# Designing a minibinder for a ToxN/AbiQ family toxin

A tyrosine stood on a helix of the target, and a leucine and a phenylalanine of the starting binder both leaned against it. The target was a bacterial ToxN/AbiQ family toxin from a type III toxin-antitoxin system, and the binder was a helical protein of 66 residues. Every structure and every effect on binding described here came from computational prediction, with nothing measured at the bench.

Target sequence: MEKLNFYYVDFAYTNYLKNAEIEKRGVSRVPNMDYGVSRKRKFLCGVVLQVREMNYYVPVTSFKQQKPDNFLIQADNGQIVASLRFNYMFPVPKSALSLRSIDDEPDRAYRALLAQELRFCIKNQERIQYLAERTYKRVLLGKNPGLVANSCDFLLLEHKCQLWVTQNTDG

Starting binder: QAFSSAEKDRLMREFFKRHPDRSGLSNAEMLREFRRYVAANSNFTPEQAADVVADAAFLYGLDDRR

Predicted complex (target, then binder):
Amino acid sequence: MEKLNFYYVDFAYTNYLKNAEIEKRGVSRVPNMDYGVSRKRKFLCGVVLQVREMNYYVPVTSFKQQKPDNFLIQADNGQIVASLRFNYMFPVPKSALSLRSIDDEPDRAYRALLAQELRFCIKNQERIQYLAERTYKRVLLGKNPGLVANSCDFLLLEHKCQLWVTQNTDG
Amino acid sequence: QAFSSAEKDRLMREFFKRHPDRSGLSNAEMLREFRRYVAANSNFTPEQAADVVADAAFLYGLDDRR
């Protein structure tokens, strides 16, 4: 798979996925990517997993506590600064993505932090991809009800991703 | 680990129906009010409540750094 990078995702697409989860199980684990009070736009890391030609992306979060289904991101000084939470990963088609270019970040300190985070993710790419697949398998196996309830509905969202592609060819 | 995901979801759904985007509250103010709501409307331990608030921050886009 290609080197990991950071991406923005189309709000219409994530809202489409959220609505599907709400319709099926009354709740969604796809985050609100266009919550208007935020100063900084949320972004994803990927590709962390590929299933049947669909690419998975995982939100980069400020949550810094180790959990069974996450990966902690360190800055250059070894400080934990972010995490990838694989229970919140979801498939995204190319047409719904745009690159989060680090060079385009105007805040110098934040630009430096993003560069350190991306470098750390690339250095650990094999581990990240292993952990994403492990969470995928654990959710599908279904032995941990709490994990299933707190994860995206991977099979539902894969189906919806495929439908989106056939319906939105110039997105 | 075994606290109810259904109760977490109920608390989030109830609170955020009444505090939609653009309510005039900052992200920090919104999260502080949600923490108060969780404490008043659940039997979660302080640790469980903190996890619920962190998950809400993530799911509702209230995390200022991401």
């Amino acid at each position: 798979m290609e080197k990991l990078n950071f991406y923005y995702v189309d709000f219409a697409y994530t809202n489409y996925l959220k609505n599907a989860e709400i319709e099926k199980r009354g709740v969604s684990r796809v985050p609100n990517m266009d919550y208007g009070v935020s100063r900084k736009r949320k972004f994803l890391c990927g590709v962390v997993l590929q299933v049947r030609e669909m690419n998975y992306y995982v939100p980069v979060t400020s949550f810094k506590q180790q959990k069974p289904d996450n990966f902690l991101i360190q800055a250059d000084n070894g400080q934990i600064v972010a995490s990838l939470r694989f229970n919140y990963m979801f498939p995204v088609p190319k047409s719904a993505l745009s690159l989060r270019s680090i060079d385009d970040e105007p805040d110098r300190a934040y630009r430096a932090l993003l560069a350190q985070e991306l470098r750390f993710c690339i250095k650990n790419q094999e581990r990240i991809q292993y952990l994403a697949e492990r969470t995928y398998k654990r959710v599908l196996l279904g032995k941990n009800p709490g994990l299933v309830a707190n994860s995206c509905d991977f099979l539902l969202l894969e189906h919806k991703c495929q439908l989106w592609v056939t319906q939105n060819t110039d997105g | 680990q075994a606290f109810s995901s259904a109760e977490k979801d109920r608390l989030m759904r109830e609170f955020f129906k009444r505090h939609p985007d653009r309510s005039g509250l900052s992200n920090a103010e919104m999260l502080r009010e949600f923490r108060r709501y969780v404490a008043a409307n659940s039997n979660f331990t302080p640790e469980q409540a903190a996890d619920v608030v962190a998950d809400a921050a993530f799911l509702y886009g209230l995390d200022d750094r991401r």

That tyrosine was the target's Tyr88, and its partners were Phe58 and Leu59 on the binder's third helix. Earlier in that helix, Asp51 and Asp55 formed salt bridges with the target's Lys67 and Arg85. The binder's first helix faced target residues Val27, Arg29 and Asn150, while its C-terminal tail reached Ser62 and Glu117. Each variant was built on, and compared with, the best design up to that point, called the parent sequence.

## Leu59Tyr and Leu62Trp

Leu59Tyr with Leu62Trp yielded a binder predicted to grip the target far less firmly than the parent sequence. Leu59 had rested against the target's Arg29 and Tyr88 and shared a backbone hydrogen bond with Asn32, whereas the binder's Leu62 only grazed target Tyr35. The variant could not be placed reliably on the target. Crowding by the larger rings was plausible, but neither change was tested alone.

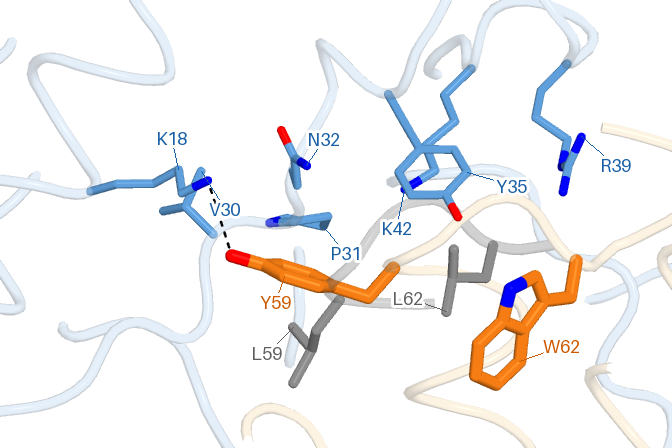
Leu59Tyr and Leu62Trp near target Pro31, Asn32 and Tyr35, with old side chains in gray, new ones in orange and target residues in blue. Throughout, dashed lines are the polar contacts of just the one model drawn; the text follows the consensus of the predictions, so the two can differ.

## Leu59Lys

Relative to the parent sequence, Leu59Lys weakened the predicted association. No dependable binding arrangement emerged, so the explanation was an inference: lysine put a positive charge where a branched hydrocarbon had lain against the target's Tyr88 and its positively charged Arg29.

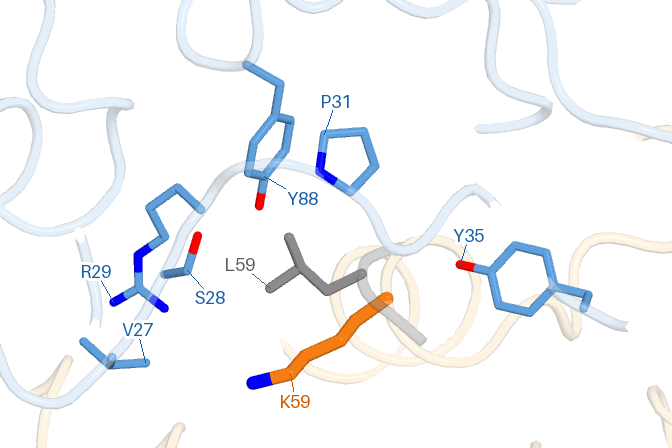
Leu59Lys with target Arg29, Pro31 and Tyr88.

## Leu59Ser and Tyr60Gln

Introduced together, Leu59Ser and Tyr60Gln compromised the predicted affinity. Ser59 kept the backbone hydrogen bond to the target's Asn32, which needed no particular side chain, but lost the packing against Arg29 and Tyr88. The binder's Tyr60 had brushed target Asn32 and Tyr35, and glutamine brushed only Asn32. The lost leucine packing seemed the likelier cause, although the paired changes left this open.

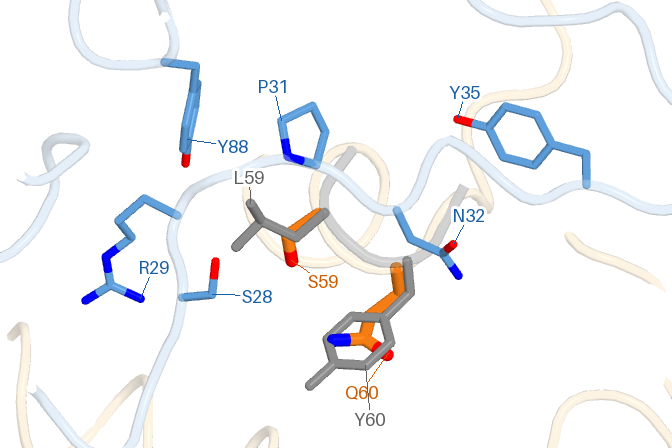
Leu59Ser and Tyr60Gln beside target Arg29, Asn32, Tyr35 and Tyr88.

## Leu62Lys and Asp63Glu

Leu62Lys with Asp63Glu produced a binder expected to hold the target less firmly. Lys62 made only glancing contact with the target's Asn32, Asp34 and Lys42. Asp63 had hydrogen-bonded to target Ser62, but the longer glutamate bonded to Ser38 and lay against Lys40.

Elsewhere, the binder's Arg13 settled against Val27, and Phe58 and Tyr60 gained backbone hydrogen bonds, while the bonds from Ser5 to Asn150 and from Arg66 to Lys42 disappeared. New contacts evidently did not guarantee a better interface.

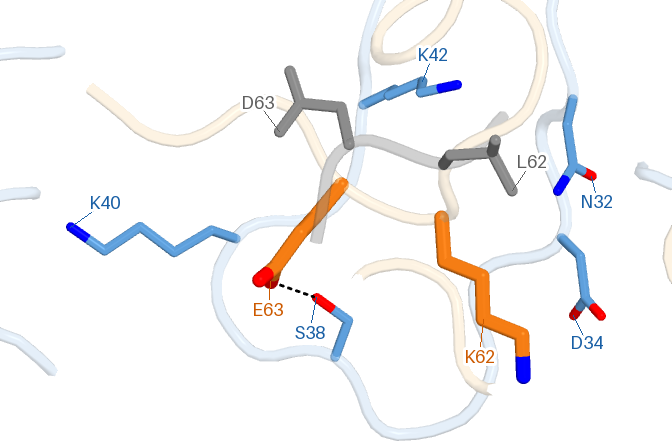
Asp63Glu and Leu62Lys near target Ser38, Lys40 and Lys42, with the old binder superimposed on the new pose.

## Lys8Gln and Leu59Asn

Compared with the parent sequence, Lys8Gln and Leu59Asn greatly weakened the modelled association, and the binder's position became uncertain. Lys8 had hydrogen-bonded to the target's Asn150, though it sat near the like charge of Arg29. Any relief from removing that charge was not enough. Asparagine is close to leucine in size but polar, so it probably suited the Tyr88 surface poorly.

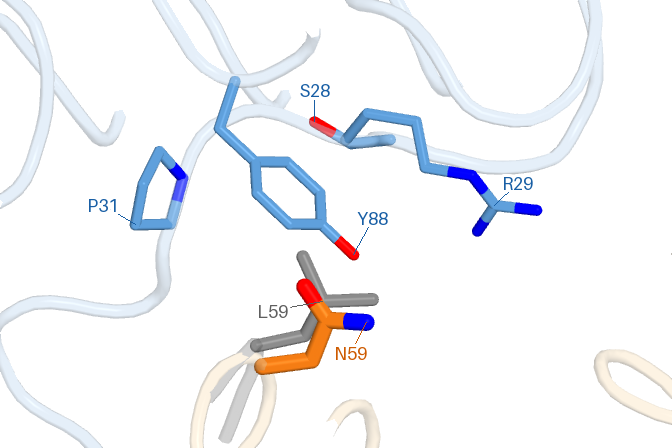
Leu59Asn among target Ser28, Arg29, Pro31 and Tyr88.

## Asp21Leu and Leu59Ala

With Asp21Leu and Leu59Ala in the binder, the predicted affinity fell, and no trustworthy pose was found. Asp21, in a binder loop, had made no lasting contact with the target. Alanine kept position 59 nonpolar but was presumably too short to reach the target's Arg29 and Tyr88, suggesting that size mattered as well as polarity.

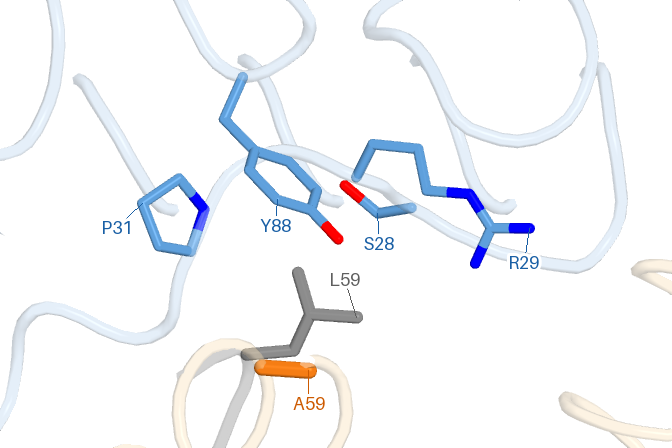
Leu59Ala facing target Arg29, Pro31 and Tyr88.

## Asp9Glu

Asp9Glu gave a binder predicted to grip less firmly than the parent sequence. On the first helix, Asp9 had nestled against the target's Val27 and formed a salt bridge with Arg29. Glutamate preserved the charge, yet the variant had no reliable placement. One extra methylene may have carried the carboxylate beyond its most favorable position.

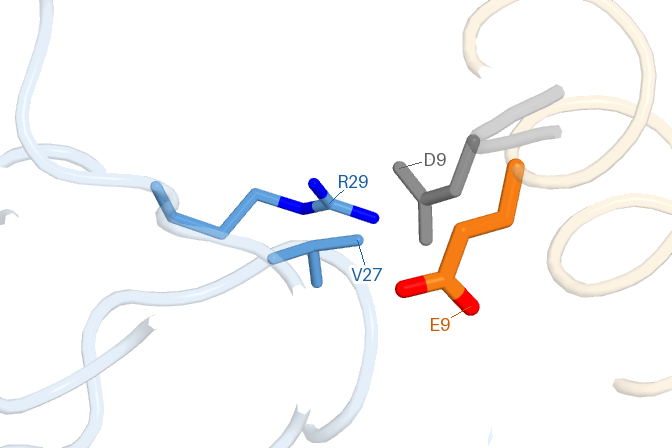
Asp9Glu next to target Val27 and Arg29.

## Lys8Glu and Asp55Arg

Against the parent sequence, Lys8Glu and Asp55Arg sharply weakened the computed association and left the pose unresolved. On charge alone, Glu8 might have suited the target's Arg29, though it replaced the lysine that bonded to Asn150. Arg55 put a positive charge where aspartate had paired with target Arg85. Repulsion there was a reasonable suspect, but the two reversals could not be separated.

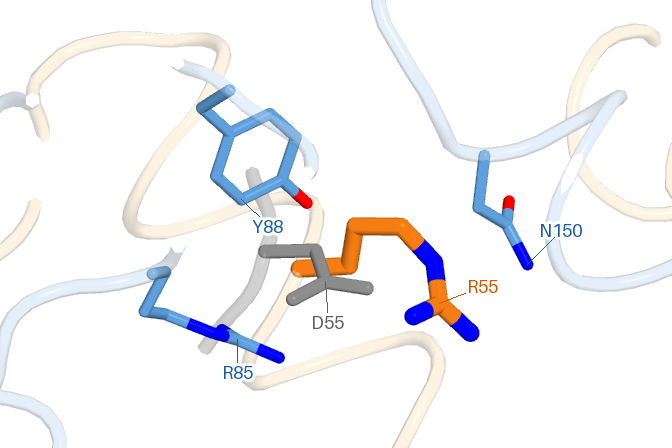
Asp55Arg with target Arg85, Tyr88 and Asn150.

## Arg65Gln

Placed in the binder's tail, Arg65Gln roughly conserved the predicted affinity and was not carried forward. Arg65 had lain against the target's Ser62, whereas glutamine merely skimmed Lys42. The binder also lost the hydrogen bond from Asp63 to Ser62 and the packing of Arg66 on Phe43, so these tail contacts appeared dispensable.

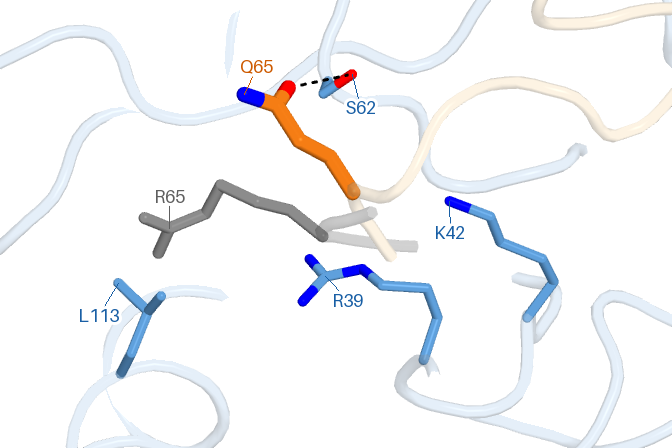
Arg65Gln near target Lys42 and Ser62.

## Asp9Lys

Asp9Lys yielded a binder expected to hold the target much less firmly, with no convincing arrangement of the two chains. A positive side chain had replaced the partner of the target's Arg29, probably turning attraction into repulsion. Together with the milder loss from glutamate, this suggested that both charge and length mattered at position 9.

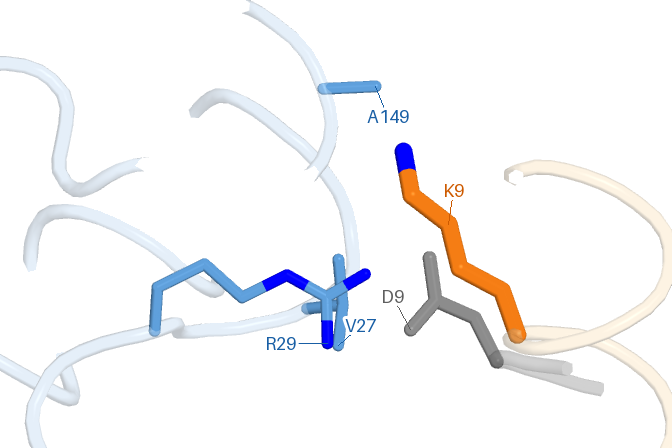
Asp9Lys with target Val27, Arg29 and Ala149.

## Phe16Ile and Tyr60Phe

Relative to the parent sequence, Phe16Ile and Tyr60Phe weakened the predicted association. Neither residue at binder position 16 touched the target consistently. Phe60 gained a backbone hydrogen bond to the target's Asn32, and Arg13 came to rest on Val27, while Arg66 left Phe43. These contacts did not explain the decline; an effect on the binder's own fold was possible.

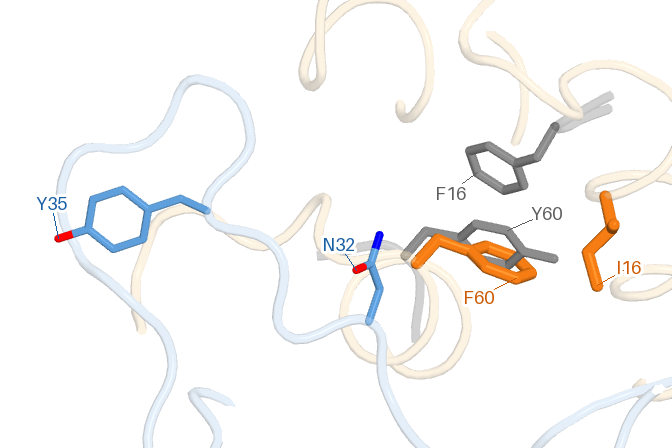
Tyr60Phe and Phe16Ile, with target Asn32 and Tyr35.

## Ser5Val

Introduced into the first helix, Ser5Val improved the predicted affinity, and this variant became the parent sequence. Serine had offered a hydrogen bond to the target's Asn150. Valine instead packed against Gly146, Ala149 and Asn150. Glycine and alanine leave a shallow, largely nonpolar patch on a helix, and covering it was apparently worth more than the hydrogen bond. The gain came even though the binder's Asp63 lost its bond to Ser62 and Arg66 its contact with Phe43.

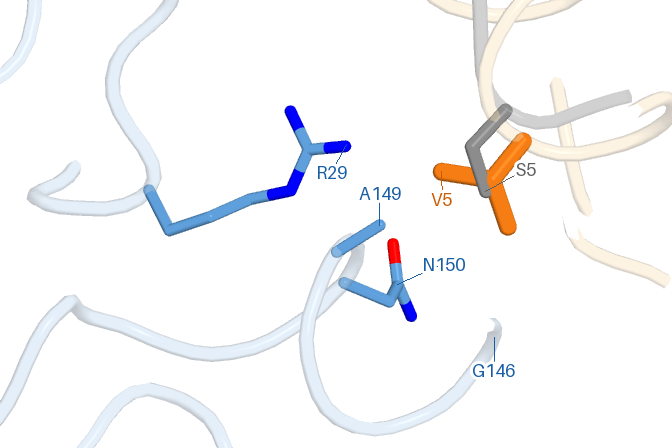
Ser5Val against target Gly146, Ala149 and Asn150.

## Val5Arg and Arg66Tyr

Val5Arg with Arg66Tyr made a binder predicted to grip far less firmly than the new parent sequence. Arg5 scarcely reached the patch that valine had covered. Arg66 had packed against the target's Thr61 and Ser62 and formed a salt bridge with Glu117, but tyrosine lay against Asp107, Ala109 and Tyr110 instead. The binder shifted, and its Asp63 gained hydrogen bonds to target Lys42 and Ser62. Both ends of the chain had lost their earlier hold, and either could have driven the decline.

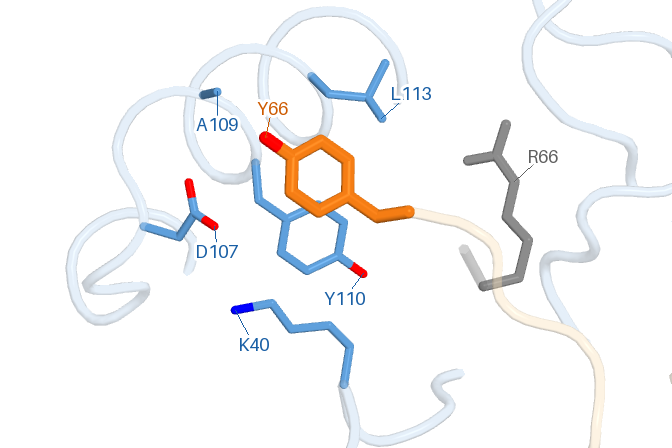
Arg66Tyr near target Asp107, Ala109 and Tyr110, with the old binder overlaid on the new pose.

## Arg13Gln and Arg65Asp

Compared with the parent sequence, Arg13Gln and Arg65Asp strengthened the modelled association, and both were carried forward. Arg13 had only brushed the target's Gly26 and Val27, whereas glutamine hydrogen-bonded to the Gly26 backbone. Position 65 stayed in light contact with target Lys40 and Tyr110 and now grazed Ser62, to which the binder's Asp63 regained its hydrogen bond. Removing positive charge may also have suited a site rich in lysine and arginine, though neither change could be credited alone.

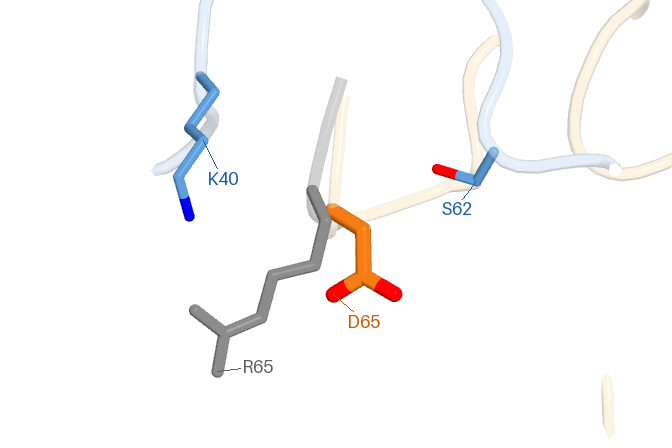
Arg65Asp beside target Lys40 and Ser62.

## Gln1Asp and Glu47Arg

Added together, Gln1Asp and Glu47Arg raised the predicted affinity, and the variant became the parent sequence. Gln1 had made no persistent contact, while Asp1 lightly touched the target's Gly146, and the neighboring Ala2 now packed against Pro145. On the third helix, Arg47 lay against target Gln65, which glutamate had only skimmed. In the tail, Asp63 formed a salt bridge with target Lys42, and Asp65 took over the hydrogen bond to Ser62. The benefit may have been spread over these small adjustments.

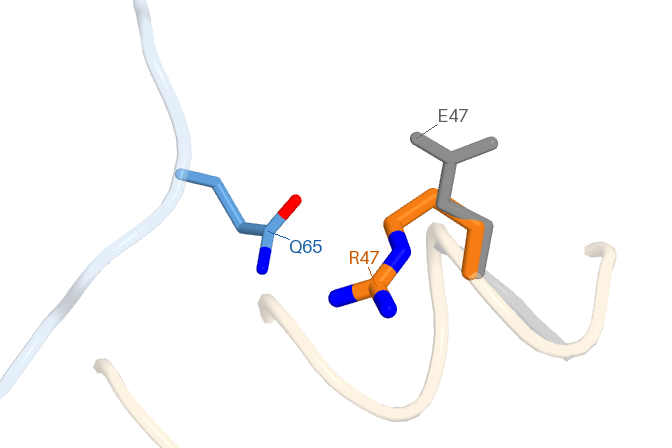
Glu47Arg alongside target Gln65.

## Phe58Ile and Asp63Glu

Phe58Ile with Asp63Glu yielded a binder predicted to grip about as firmly, and the parent sequence was kept. Phe58 had packed against the target's Pro31, Pro59, Thr61 and Tyr88; isoleucine exchanged Pro59 for Arg85 and retained the rest. Glu63 gave up the salt bridge with target Lys42 for a backbone hydrogen bond to it, packed against Thr61 and Ser62, and bonded to the Ser62 backbone. The binder's Arg66 traded Ser62 for Val60. An aromatic ring at position 58 thus seemed optional, although Glu63 might have masked a loss.

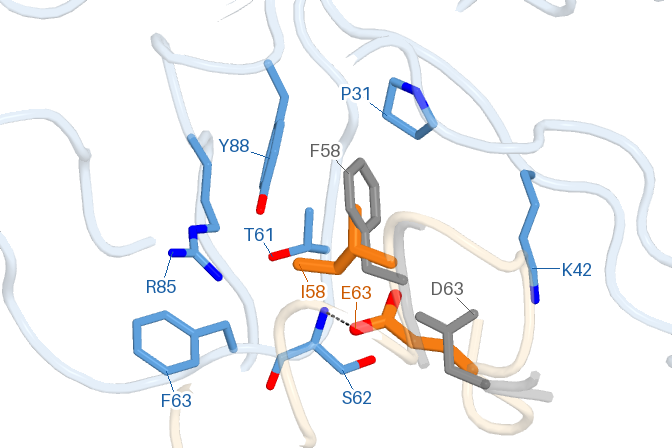
Phe58Ile and Asp63Glu with target Pro31, Lys42, Thr61, Ser62 and Tyr88.

## Asp55Asn and Phe58Leu

Relative to the parent sequence, Asp55Asn and Phe58Leu weakened the predicted association and were set aside. Leucine kept phenylalanine's packing partners and added a backbone hydrogen bond with the target's Asn32. Asn55 hydrogen-bonded to target Arg85 and Tyr88 but could not form a salt bridge. The binder's Asp63 gained hydrogen bonds, while Lys8 moved away from Asn150 and Arg29, and Asp51 left Phe63. The missing charge at position 55 was a plausible cause, consistent with the variant containing Asp55Arg, but it was never isolated.

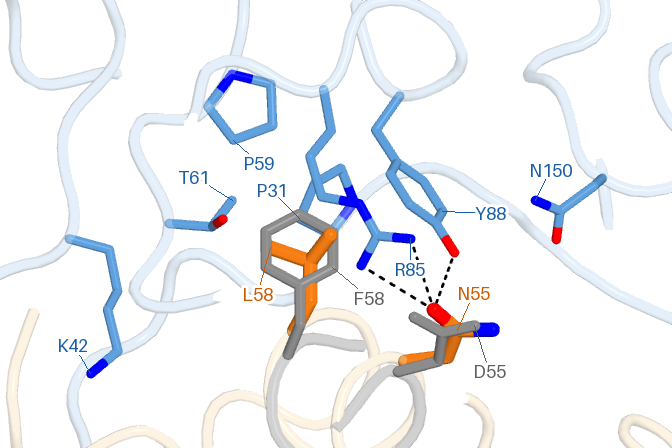
Phe58Leu and Asp55Asn near target Pro31, Pro59, Arg85 and Tyr88.

## What the target asked of a binder

The best design overall carried Gln1Asp, Ser5Val, Arg13Gln, Glu47Arg and Arg65Asp. It was predicted to bind far better than the starting binder, and its interface was modelled with confidence.

Final binder: DAFSVAEKDRLMQEFFKRHPDRSGLSNAEMLREFRRYVAANSNFTPRQAADVVADAAFLYGLDDDR

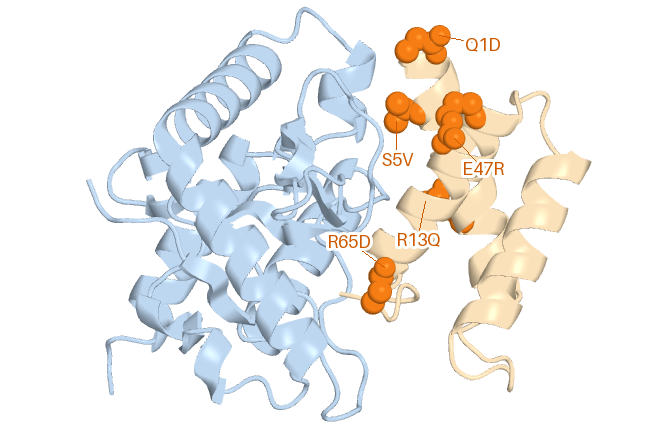
The whole final complex, with the target in pale blue, the binder in pale orange and the side chains that differ from the start as orange spheres.

The predictions favored a nonpolar center on the target's Tyr88, with leucine at binder position 59 and a large hydrophobic residue at 58, either phenylalanine or perhaps isoleucine. Around it, they favored aspartates at 9 and 55, facing target Arg29 and Arg85, with the clearer evidence at 9. Asp51 remained paired with target Lys67 but was never varied.

At the edges, they favored a compact nonpolar side chain, valine, at position 5 over the target's Gly146 and Ala149. Arg66 stayed paired with target Glu117, while position 65 accepted several polar residues. Gln13 with Asp65, and Asp1 with Arg47, were supported only as pairs.

The predictions argued against replacing Leu59 with something small, polar, charged or bulkier, against lengthening Asp9, and against positive charges opposite the target's Arg29 at position 9 or, less certainly, its Arg85 at position 55.